# Minibinder mutations against a Psychrobacter DUF4468 protein

The target is a DUF4468 domain-containing protein from Psychrobacter.

Target sequence: MRNTFLAVTAASFLAVTGCATMEQVKQPPMTQYQKVIDIPNTSKDEVYEGARQWFAKSFRDSNSVLRYQDKESGSIIGKGNAKMSCSGMACIGTPRNLQFTVKVDAKDNRARITFDDLMIHTPYNYNSGIPIPESTSKLLLDEEKENAKKLLDSTVDRFSNDIKVTSNGNDNW

Starting minibinder: MEVIAYKYTTEDGKVLDVLVIVPDDGDPKIPVMIKVAGEKSLVKKYADEIRRTLLENGFDMKFVPSKNDGAYFYPN

Modelled complex:
Amino acid sequence: MRNTFLAVTAASFLAVTGCATMEQVKQPPMTQYQKVIDIPNTSKDEVYEGARQWFAKSFRDSNSVLRYQDKESGSIIGKGNAKMSCSGMACIGTPRNLQFTVKVDAKDNRARITFDDLMIHTPYNYNSGIPIPESTSKLLLDEEKENAKKLLDSTVDRFSNDIKVTSNGNDNW
Amino acid sequence: MEVIAYKYTTEDGKVLDVLVIVPDDGDPKIPVMIKVAGEKSLVKKYADEIRRTLLENGFDMKFVPSKNDGAYFYPN
Repeated sequence: MRNTFLAVTAASFLAVTGCATMEQVKQPPMTQYQKVIDIPNTSKDEVYEGARQWFAKSFRDSNSVLRYQDKESGSIIGKGNAKMSCSGMACIGTPRNLQFTVKVDAKDNRARITFDDLMIHTPYNYNSGIPIPESTSKLLLDEEKENAKKLLDSTVDRFSNDIKVTSNGNDNW
Repeated sequence: MEVIAYKYTTEDGKVLDVLVIVPDDGDPKIPVMIKVAGEKSLVKKYADEIRRTLLENGFDMKFVPSKNDGAYFYPN
């Protein structure tokens, strides 16, 4: 606290603004985002296969995407990397990506999708000819968390739609 | 690289996000770069104030405007 009780700033005498401050962000990072999706009339095996197909379609560089799959447990784990949209206080002028571990757990009539290990990745880039180093960081800022939630909400919606289409068995081939 | 996040409050009460980028195995008092998030005109308005505050905290940096939004400070 800048001790306003002891402030010598009678507001009329100090048209001069107060001291600037710089305080480290201490709130905990956002590290996980999880949703459960209902998929009626769909067995565990059908949910699992739909999830496998979603992984195959949704993530490029497949070796880096799939880390674990076990049909009997109904679990698939992969890594993902997706471009973050800009919102809030104008974008910082460099592209940023959300990196995550994604796990899908299949059960009869439902899937649970968990995004974990959330990190922001800033690729190597340039500003006016000066290099901007590659970095990764935790999601500490409220705008970062909100942008990540929007991206992941959209991702879950696509996952949900893809699984429901696949599991309905409406493949008229 | 590690990123440390700060809230910078200007002398007239505006709040800006500041990201200090340090090497993993380097001296954390010598950042590689400091990024300031915000609209280009807003960050430019407070650039001198921010530079002085950084210097008072031991960071001798120069302001480099971005072609887009935001701004960067690099070691002198």

All structures and binding changes here are computational predictions, not experimental observations.

## Ala5Leu/Leu19Glu

Against the target, the Ala5Leu/Leu19Glu form is predicted to perform far better than the starting design, and becomes the parent. In the binder's first strand, Leu5 keeps alanine's backbone hydrogen bond to target Val25 and its contact with Leu140, while also reaching Leu141. On the second strand, Glu19 gives up Leu141 for a salt bridge with target Arg96. Binder Met1 and Val3 also gain backbone bonds to target Thr136. Fuller hydrophobic packing, charge pairing and longer strand pairing could all contribute.

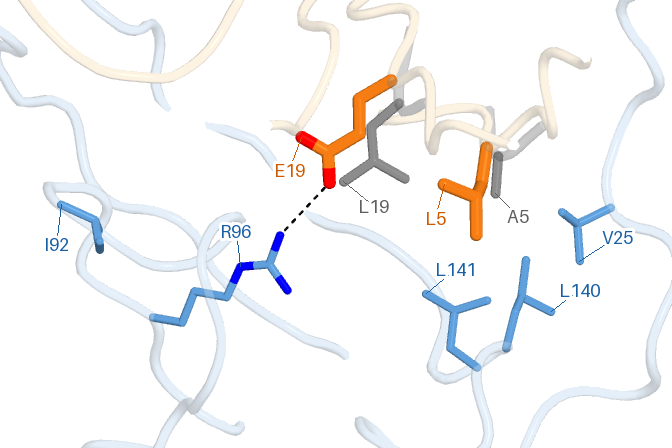
Ala5Leu/Leu19Glu near target Val25, Arg96, Leu140 and Leu141, with old side chains gray, new ones orange and target residues blue. Each close-up shows one of several predicted models, with close polar atoms joined by dashes; the text goes by what most predictions agree on, which may be fewer bonds.

## Met1Leu/Tyr72Arg

Consider Met1Leu/Tyr72Arg, which greatly worsens predicted binding. Leu1 keeps the terminal backbone bond to target Thr136. On the fifth strand, however, Arg72 loses tyrosine's hydrogen bond to target Asn127 and its contact with Ile130, retaining only Ile132. A flexible, charged side chain probably covers these isoleucines less well than a ring. The parent stays.

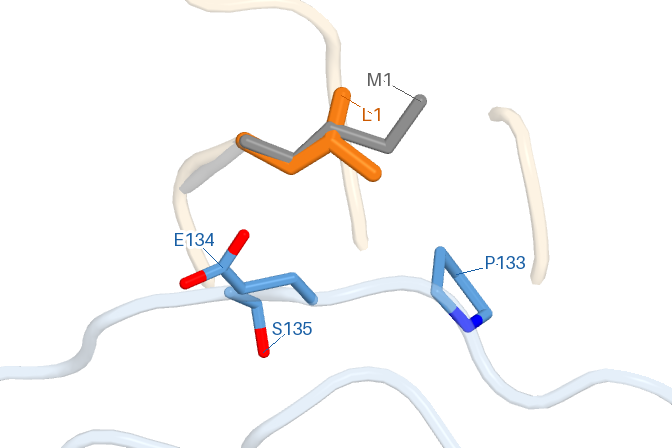
Met1Leu beside target Pro133, Glu134 and Ser135.

## Leu5Pro/Asn68Lys

The modelled grip of the Leu5Pro/Asn68Lys variant loosens, so it is dropped. Pro5 retains leucine's contacts, although proline lacks an amide hydrogen and generally suits strands poorly. In a binder loop, Lys68 loses asparagine's hydrogen bond to target Asn127 and its contact with Ser128. Either change could be responsible.

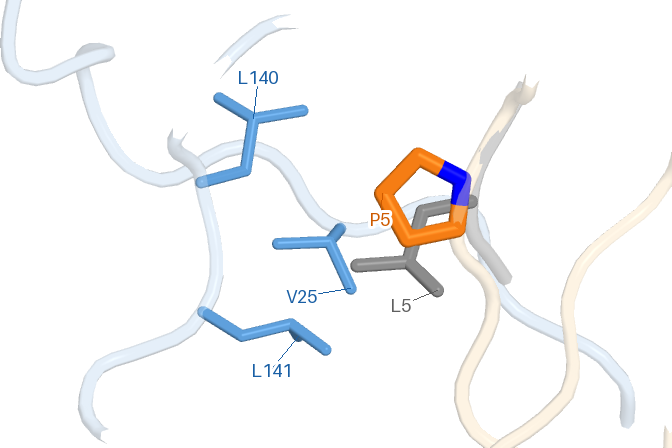
Leu5Pro among target Val25, Leu140 and Leu141.

## Thr9Tyr/Ile21Asn

The Thr9Tyr/Ile21Asn form is predicted to perform far worse than the parent and is discarded. It has no reliable placement on the target, so its contacts are unknown. In the parent, Thr9 pairs its backbone with target Thr21, and second-strand Ile21 rests against target Pro133. Polar asparagine may be a poor substitute in that nonpolar contact.

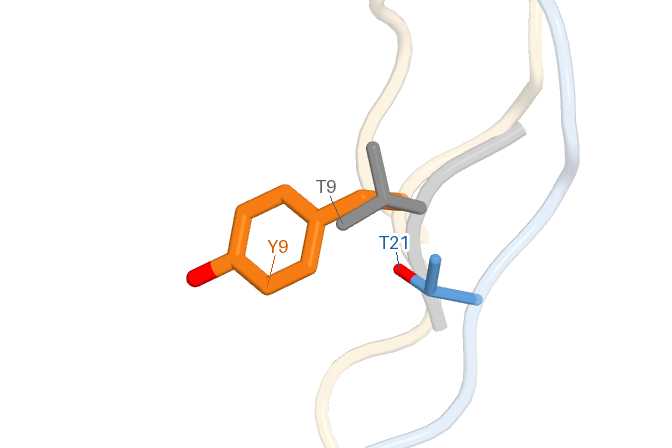
Thr9Tyr near target Thr21, with the variant laid onto the parent's pose.

## Gly38Ile/Gly70Pro

Gly38Ile/Gly70Pro improves computed binding and becomes the parent. Both loop residues remain peripheral: Ile38 only grazes target Met89, as glycine did, and Pro70 newly brushes Ile92 and Asn127. Elsewhere, binder Ala37 meets target Met89, Asn57 meets Met22, and Asn68 gains a backbone hydrogen bond with Ser128. Replacing flexible glycines may steady the loops and help their neighbors engage.

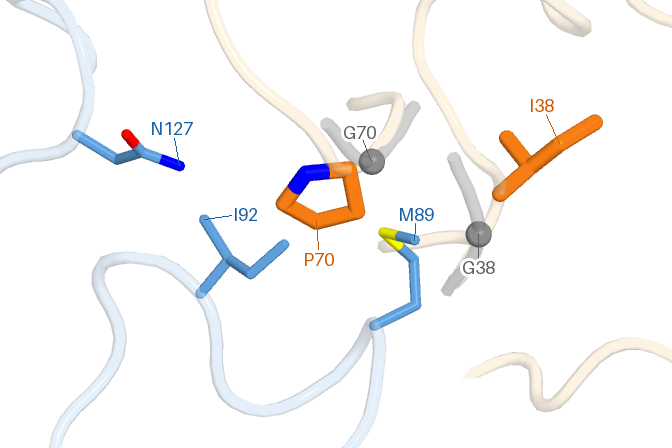
Gly38Ile/Gly70Pro with target Met89, Ile92 and Asn127.

## Thr9Phe/Glu11His

The predicted grip of the Thr9Phe/Glu11His variant neither tightens nor loosens, and the parent is kept. Phe9 preserves the backbone bond to target Thr21 and adds contact with Glu23, while His11, in the following loop, largely withdraws from target Gly18, Cys19 and Ala20. The effects may cancel. Since a ring fits at position 9, suspicion for the Thr9Tyr/Ile21Asn result shifts toward Asn21, though tyrosine's hydroxyl could matter.

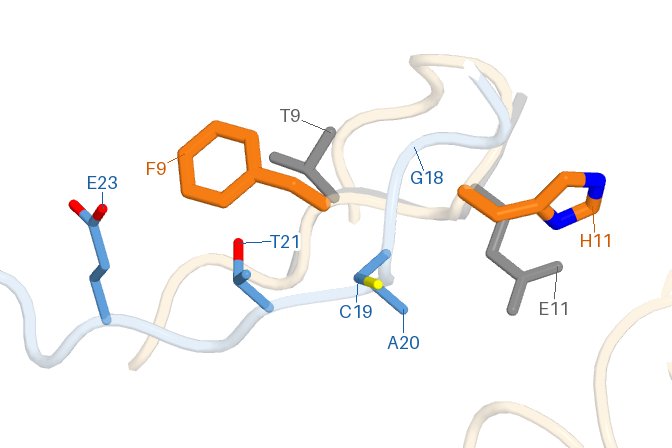
Thr9Phe/Glu11His along target Gly18, Cys19, Ala20, Thr21 and Glu23.

## Leu5Ala/Tyr8Leu

Against the target, the Leu5Ala/Tyr8Leu form is expected to fare far worse than the parent, and is set aside. Ala5 still pairs with target Val25 but no longer reaches Leu140 or Leu141. Further along the strand, Leu8 loses tyrosine's contact with target Ala20. The result fits a benefit from leucine at position 5, though the missing ring may share the blame.

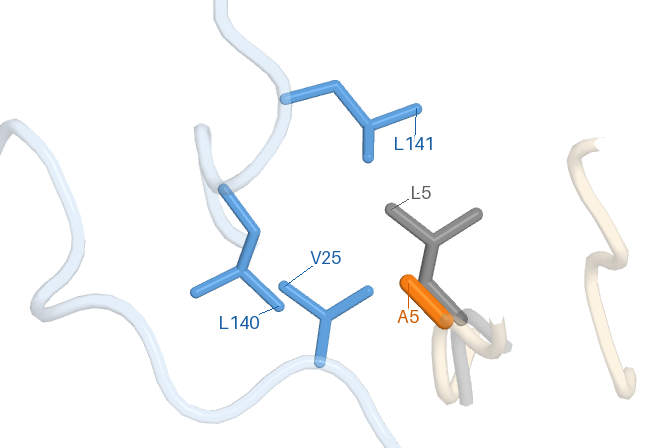
Leu5Ala facing target Val25, Leu140 and Leu141.

## Met33Lys/Thr53His

Consider Met33Lys/Thr53His, which sharply weakens predicted binding and is not kept. No dependable complex emerges. In the parent, third-strand Met33 lies against target Ile132 and Pro133, and helical Thr53 against target Ala20. A charge on that hydrophobic patch, or a bulky ring beside the alanine, could plausibly disrupt docking.

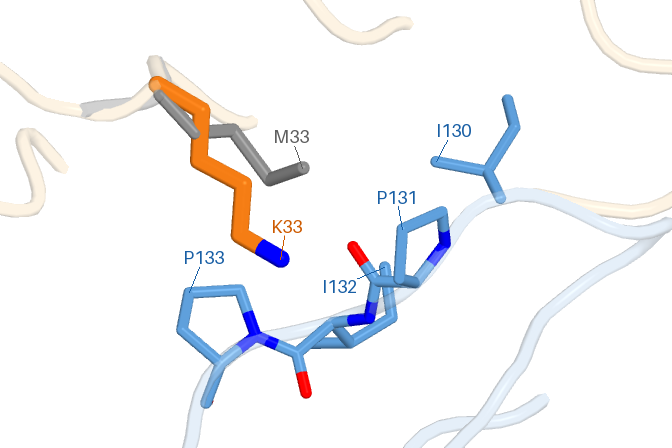
Met33Lys near target Ile130, Pro131, Ile132 and Pro133, with the variant laid onto the parent's pose.

## Met1Gln/Ser66Lys/Tyr72Asn

The modelled grip of the Met1Gln/Ser66Lys/Tyr72Asn variant loosens greatly, leaving the parent in place. Gln1 keeps methionine's contacts, and loop residue Lys66 leans more fully on target Ile130. Asn72, however, loses target Asn127 and Ile130 and only skims Ile132. As with arginine here, removing the tyrosine is the likeliest cause, although both designs also replace Met1.

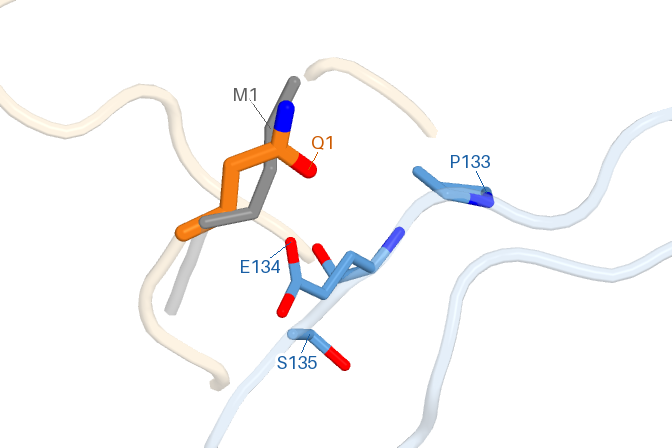
Met1Gln next to target Pro133, Glu134 and Ser135.

## Glu2Lys/Ala37Gly/Glu39Leu

The Glu2Lys/Ala37Gly/Glu39Leu form is predicted to outperform the parent and takes its place. Lys2 remains marginal. In the loop, Gly37 eases away from target Met89 and Ala90, while Leu39 gives Met89 a nonpolar partner in place of glutamate. Binder Glu19 and Pro70 now meet target Ala90, perhaps because the smaller residue 37 makes room. Glu19's salt bridge to target Arg96 disappears, but so does a likely repulsion between that arginine and binder Lys35.

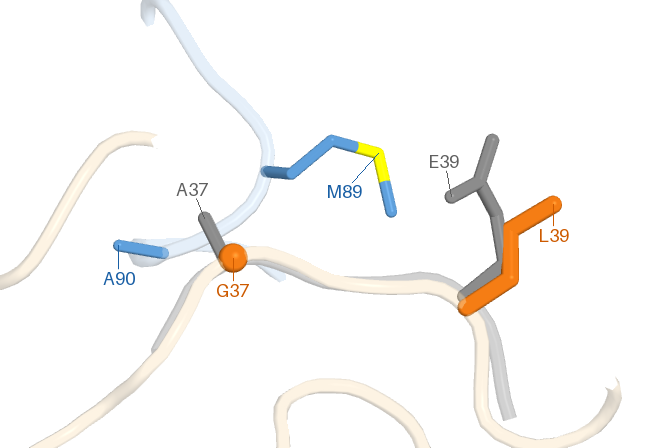
Ala37Gly/Glu39Leu beside target Met89 and Ala90.

## Asn68Ser/Pro70His

Asn68Ser/Pro70His leaves computed binding about where it was and is not adopted. His70 replaces proline's packing with hydrogen bonds to target Asn127 and the Ala90 backbone. Meanwhile, Ser68 retreats from target Ser128, and binder Asp69 loses its backbone bond with Asn127. The loop seems to exchange one set of contacts for another of similar value.

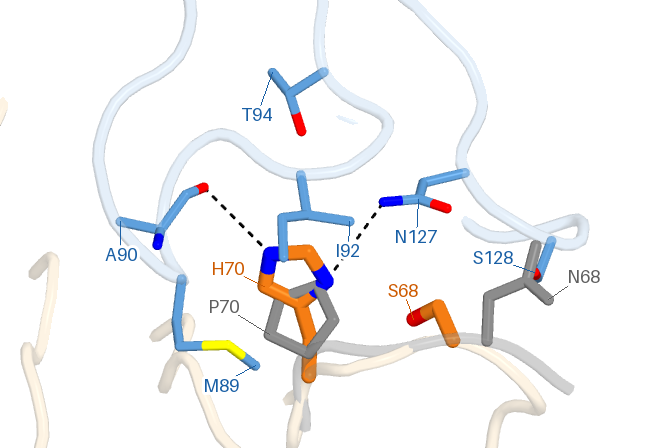
Asn68Ser/Pro70His near target Met89, Ala90, Asn127 and Ser128.

## Ile4Thr/Gly37Ala/Asp69Asn

The expected grip of the Ile4Thr/Gly37Ala/Asp69Asn variant slackens, and the parent stays. Thr4 still touches target Gln24, and Asn69 keeps aspartate's contacts with target Met89 and Asn127. Ala37 returns to target Met89 and Ala90, while binder Glu19 leaves Ala90. This fits the idea that glycine makes useful room, without isolating it.

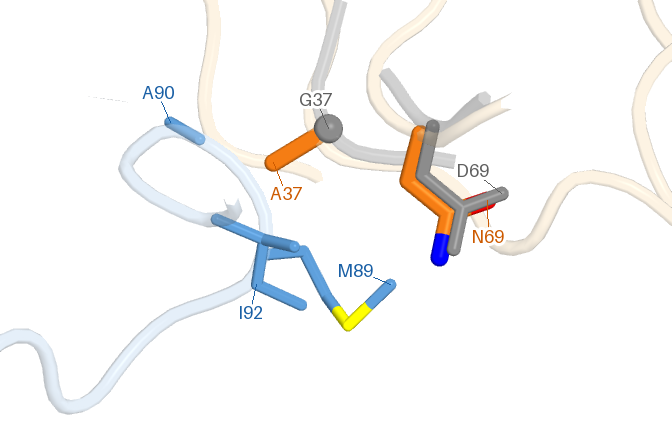
Gly37Ala/Asp69Asn with target Met89, Ala90 and Ile92.

## Tyr8Phe/Asp17Ser

Against the target, the Tyr8Phe/Asp17Ser form is predicted to trail the parent, and is dropped. Phe8 sits more closely against target Ala20 and Met22 than tyrosine does, while second-strand Ser17 loses aspartate's glancing contacts with target Gly88 and Leu141. Binder Glu19 regains target Arg96, but both it and Pro70 leave Ala90. That shift may outweigh the added packing.

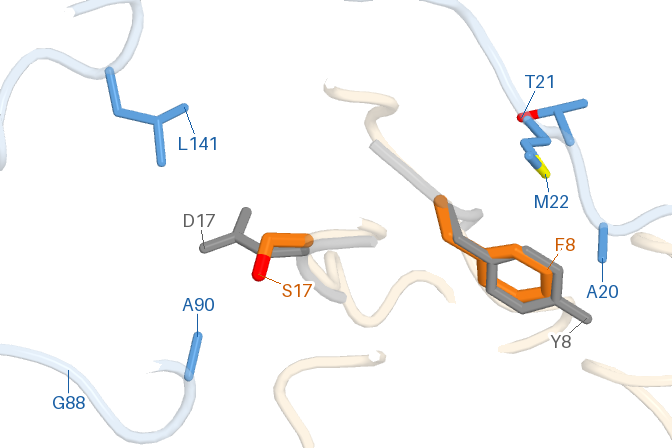
Tyr8Phe/Asp17Ser near target Ala20, Met22, Gly88, Ala90 and Leu141.

## Val3His/Asp17Tyr/Lys35Asn

Consider Val3His/Asp17Tyr/Lys35Asn, which markedly worsens modelled binding and is rejected. His3 keeps valine's contacts and adds a hydrogen bond to target Ser135, and Tyr17 settles against target Leu141. On the third strand, Asn35 loses lysine's hydrogen bond to the target Ala90 backbone, probably because it is too short. Binder Glu19 and Pro70 also leave Ala90, and the new contacts apparently do not compensate.

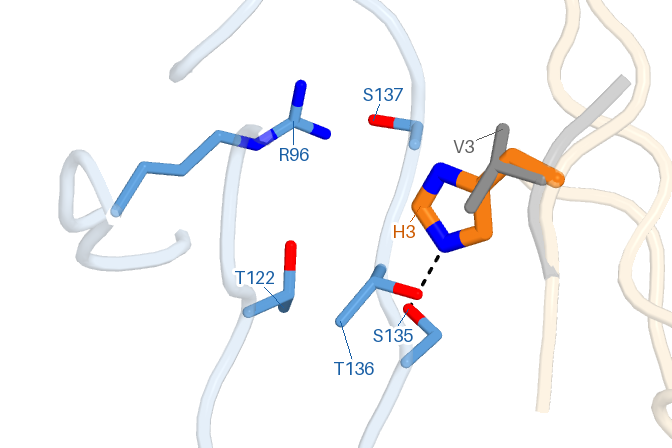
Val3His beside target Thr122, Ser135, Thr136 and Ser137.

## Ser66Gln/Pro70Asp

The predicted grip of the Ser66Gln/Pro70Asp variant weakens, so the parent stands. Gln66 makes fuller contact with target Ile130, but Asp70 loses proline's hold on target Ala90 without forming the hydrogen bonds histidine made. Binder Glu19 and Lys35 lose their links to Ala90 too. Once more, restoring Glu19's salt bridge to target Arg96 seems insufficient to offset this.

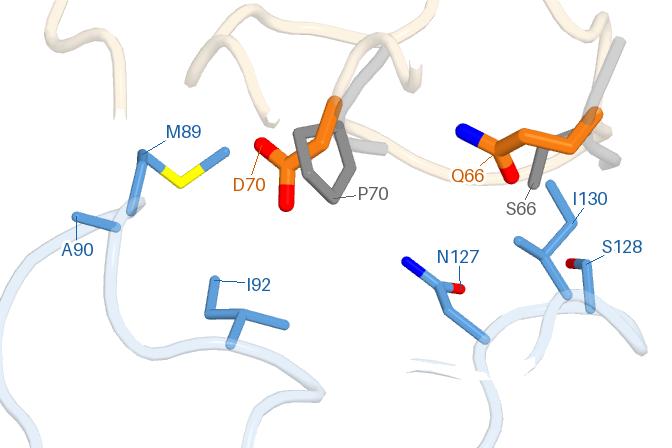
Ser66Gln/Pro70Asp among target Ala90, Asn127, Ser128 and Ile130.

## Val3Lys/Ile21Phe

The Val3Lys/Ile21Phe form is computed to perform far worse than the parent and is not retained. Lys3 keeps valine's contacts with target Thr136 and Ser137, and Phe21 extends from target Pro133 to Ser135. These local contacts do not explain the drop. The larger side chains may shift the binder, since its Glu19 and Pro70 both leave target Ala90.

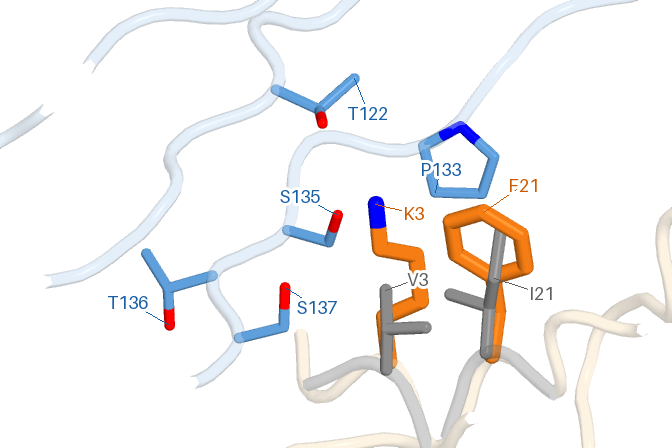
Val3Lys/Ile21Phe along target Pro133, Ser135, Thr136 and Ser137.

## Tyr8Lys/Lys35His

Tyr8Lys/Lys35His greatly worsens predicted binding and is discarded. Its position on the target is too uncertain for contacts to be read. The parent's Tyr8 only brushes target Ala20, Thr21 and Met22, so its ring may mainly support the binder's fold. Histidine, like asparagine, may also be unable to reproduce binder Lys35's bond to target Ala90.

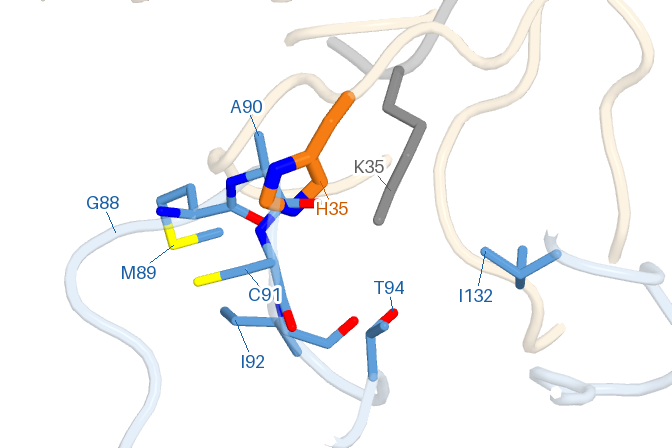
Lys35His near target Met89, Ala90, Cys91 and Ile92, with the variant laid onto the parent's pose.

## Val3Thr/Glu11Met

The modelled grip of the Val3Thr/Glu11Met variant is essentially unchanged, and the parent remains. Thr3 keeps valine's contacts and adds a hydrogen bond to target Ser135, while Met11 covers target Gly18, Cys19 and Ala20 as glutamate did. Threonine shares valine's compact, branched shape, which may explain why it is tolerated when designs with histidine or lysine here fall behind.

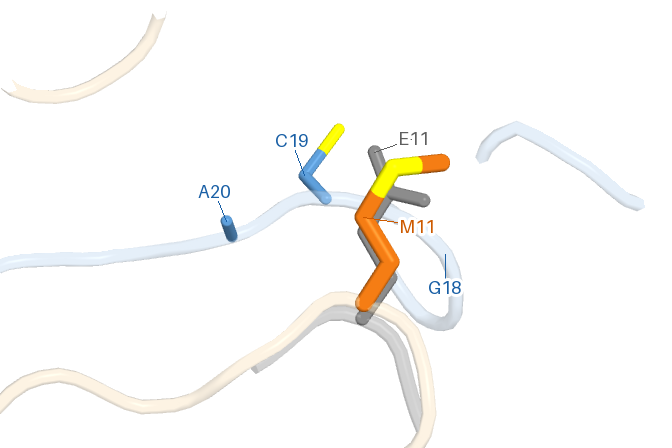
Glu11Met against target Gly18, Cys19 and Ala20.

## The best design

The best design combines Ala5Leu/Leu19Glu, Gly38Ile/Gly70Pro and Glu2Lys/Ala37Gly/Glu39Leu. It is predicted to bind far better than the starting design, with a confidently modelled interface.

Its sequence: MKVILYKYTTEDGKVLDVEVIVPDDGDPKIPVMIKVGILKSLVKKYADEIRRTLLENGFDMKFVPSKNDPAYFYPN

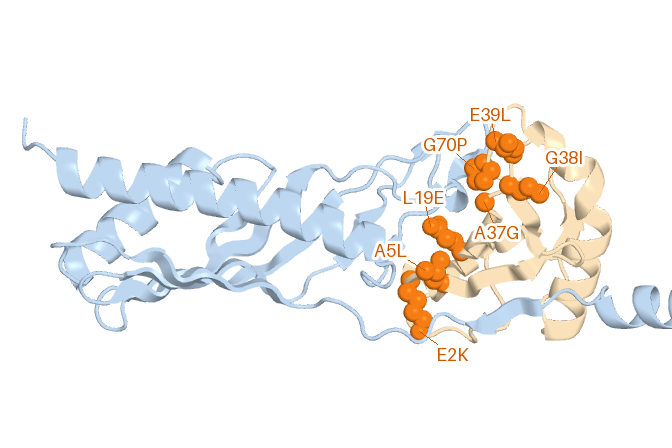
The whole final complex, with the target pale blue, the binder pale orange and side chains that differ from the start as orange spheres.

## What this target wants

Because the mutations come in groups, preferences at single positions are inferences. The predictions favor a first strand whose residues 1 and 3 pair with the backbone of target Thr136, and whose residues 5, 7 and 9 pair with target Val25, Glu23 and Thr21. They favor compact valine or threonine at binder position 3, and leucine at 5 to reach target Leu140 and Leu141.

The target's Ile130, Ile132 and Pro133 appear to want hydrophobic cover from binder Ile21, Met33 and Tyr72, whose side chain also bonds to target Asn127. Target Met22 is covered by binder Tyr6, Leu54, Asn57 and Phe59. Around target Met89 and Ala90, the favored binder arrangement is a long Lys35, a minimal Gly37, a nonpolar Leu39 and proline or histidine at 70. Closeness to Ala90 seems more valuable than binder Glu19's salt bridge to target Arg96.

Binder position 11 looks permissive, and 9 accepts phenylalanine. The predictions argue against bulk at 3, alanine or proline at 5, aspartate at 70, and replacing Tyr8, Ile21, Met33, Lys35 or Tyr72 with the residues tried. Added contacts bring no predicted gain in the designs that also pull away from target Ala90.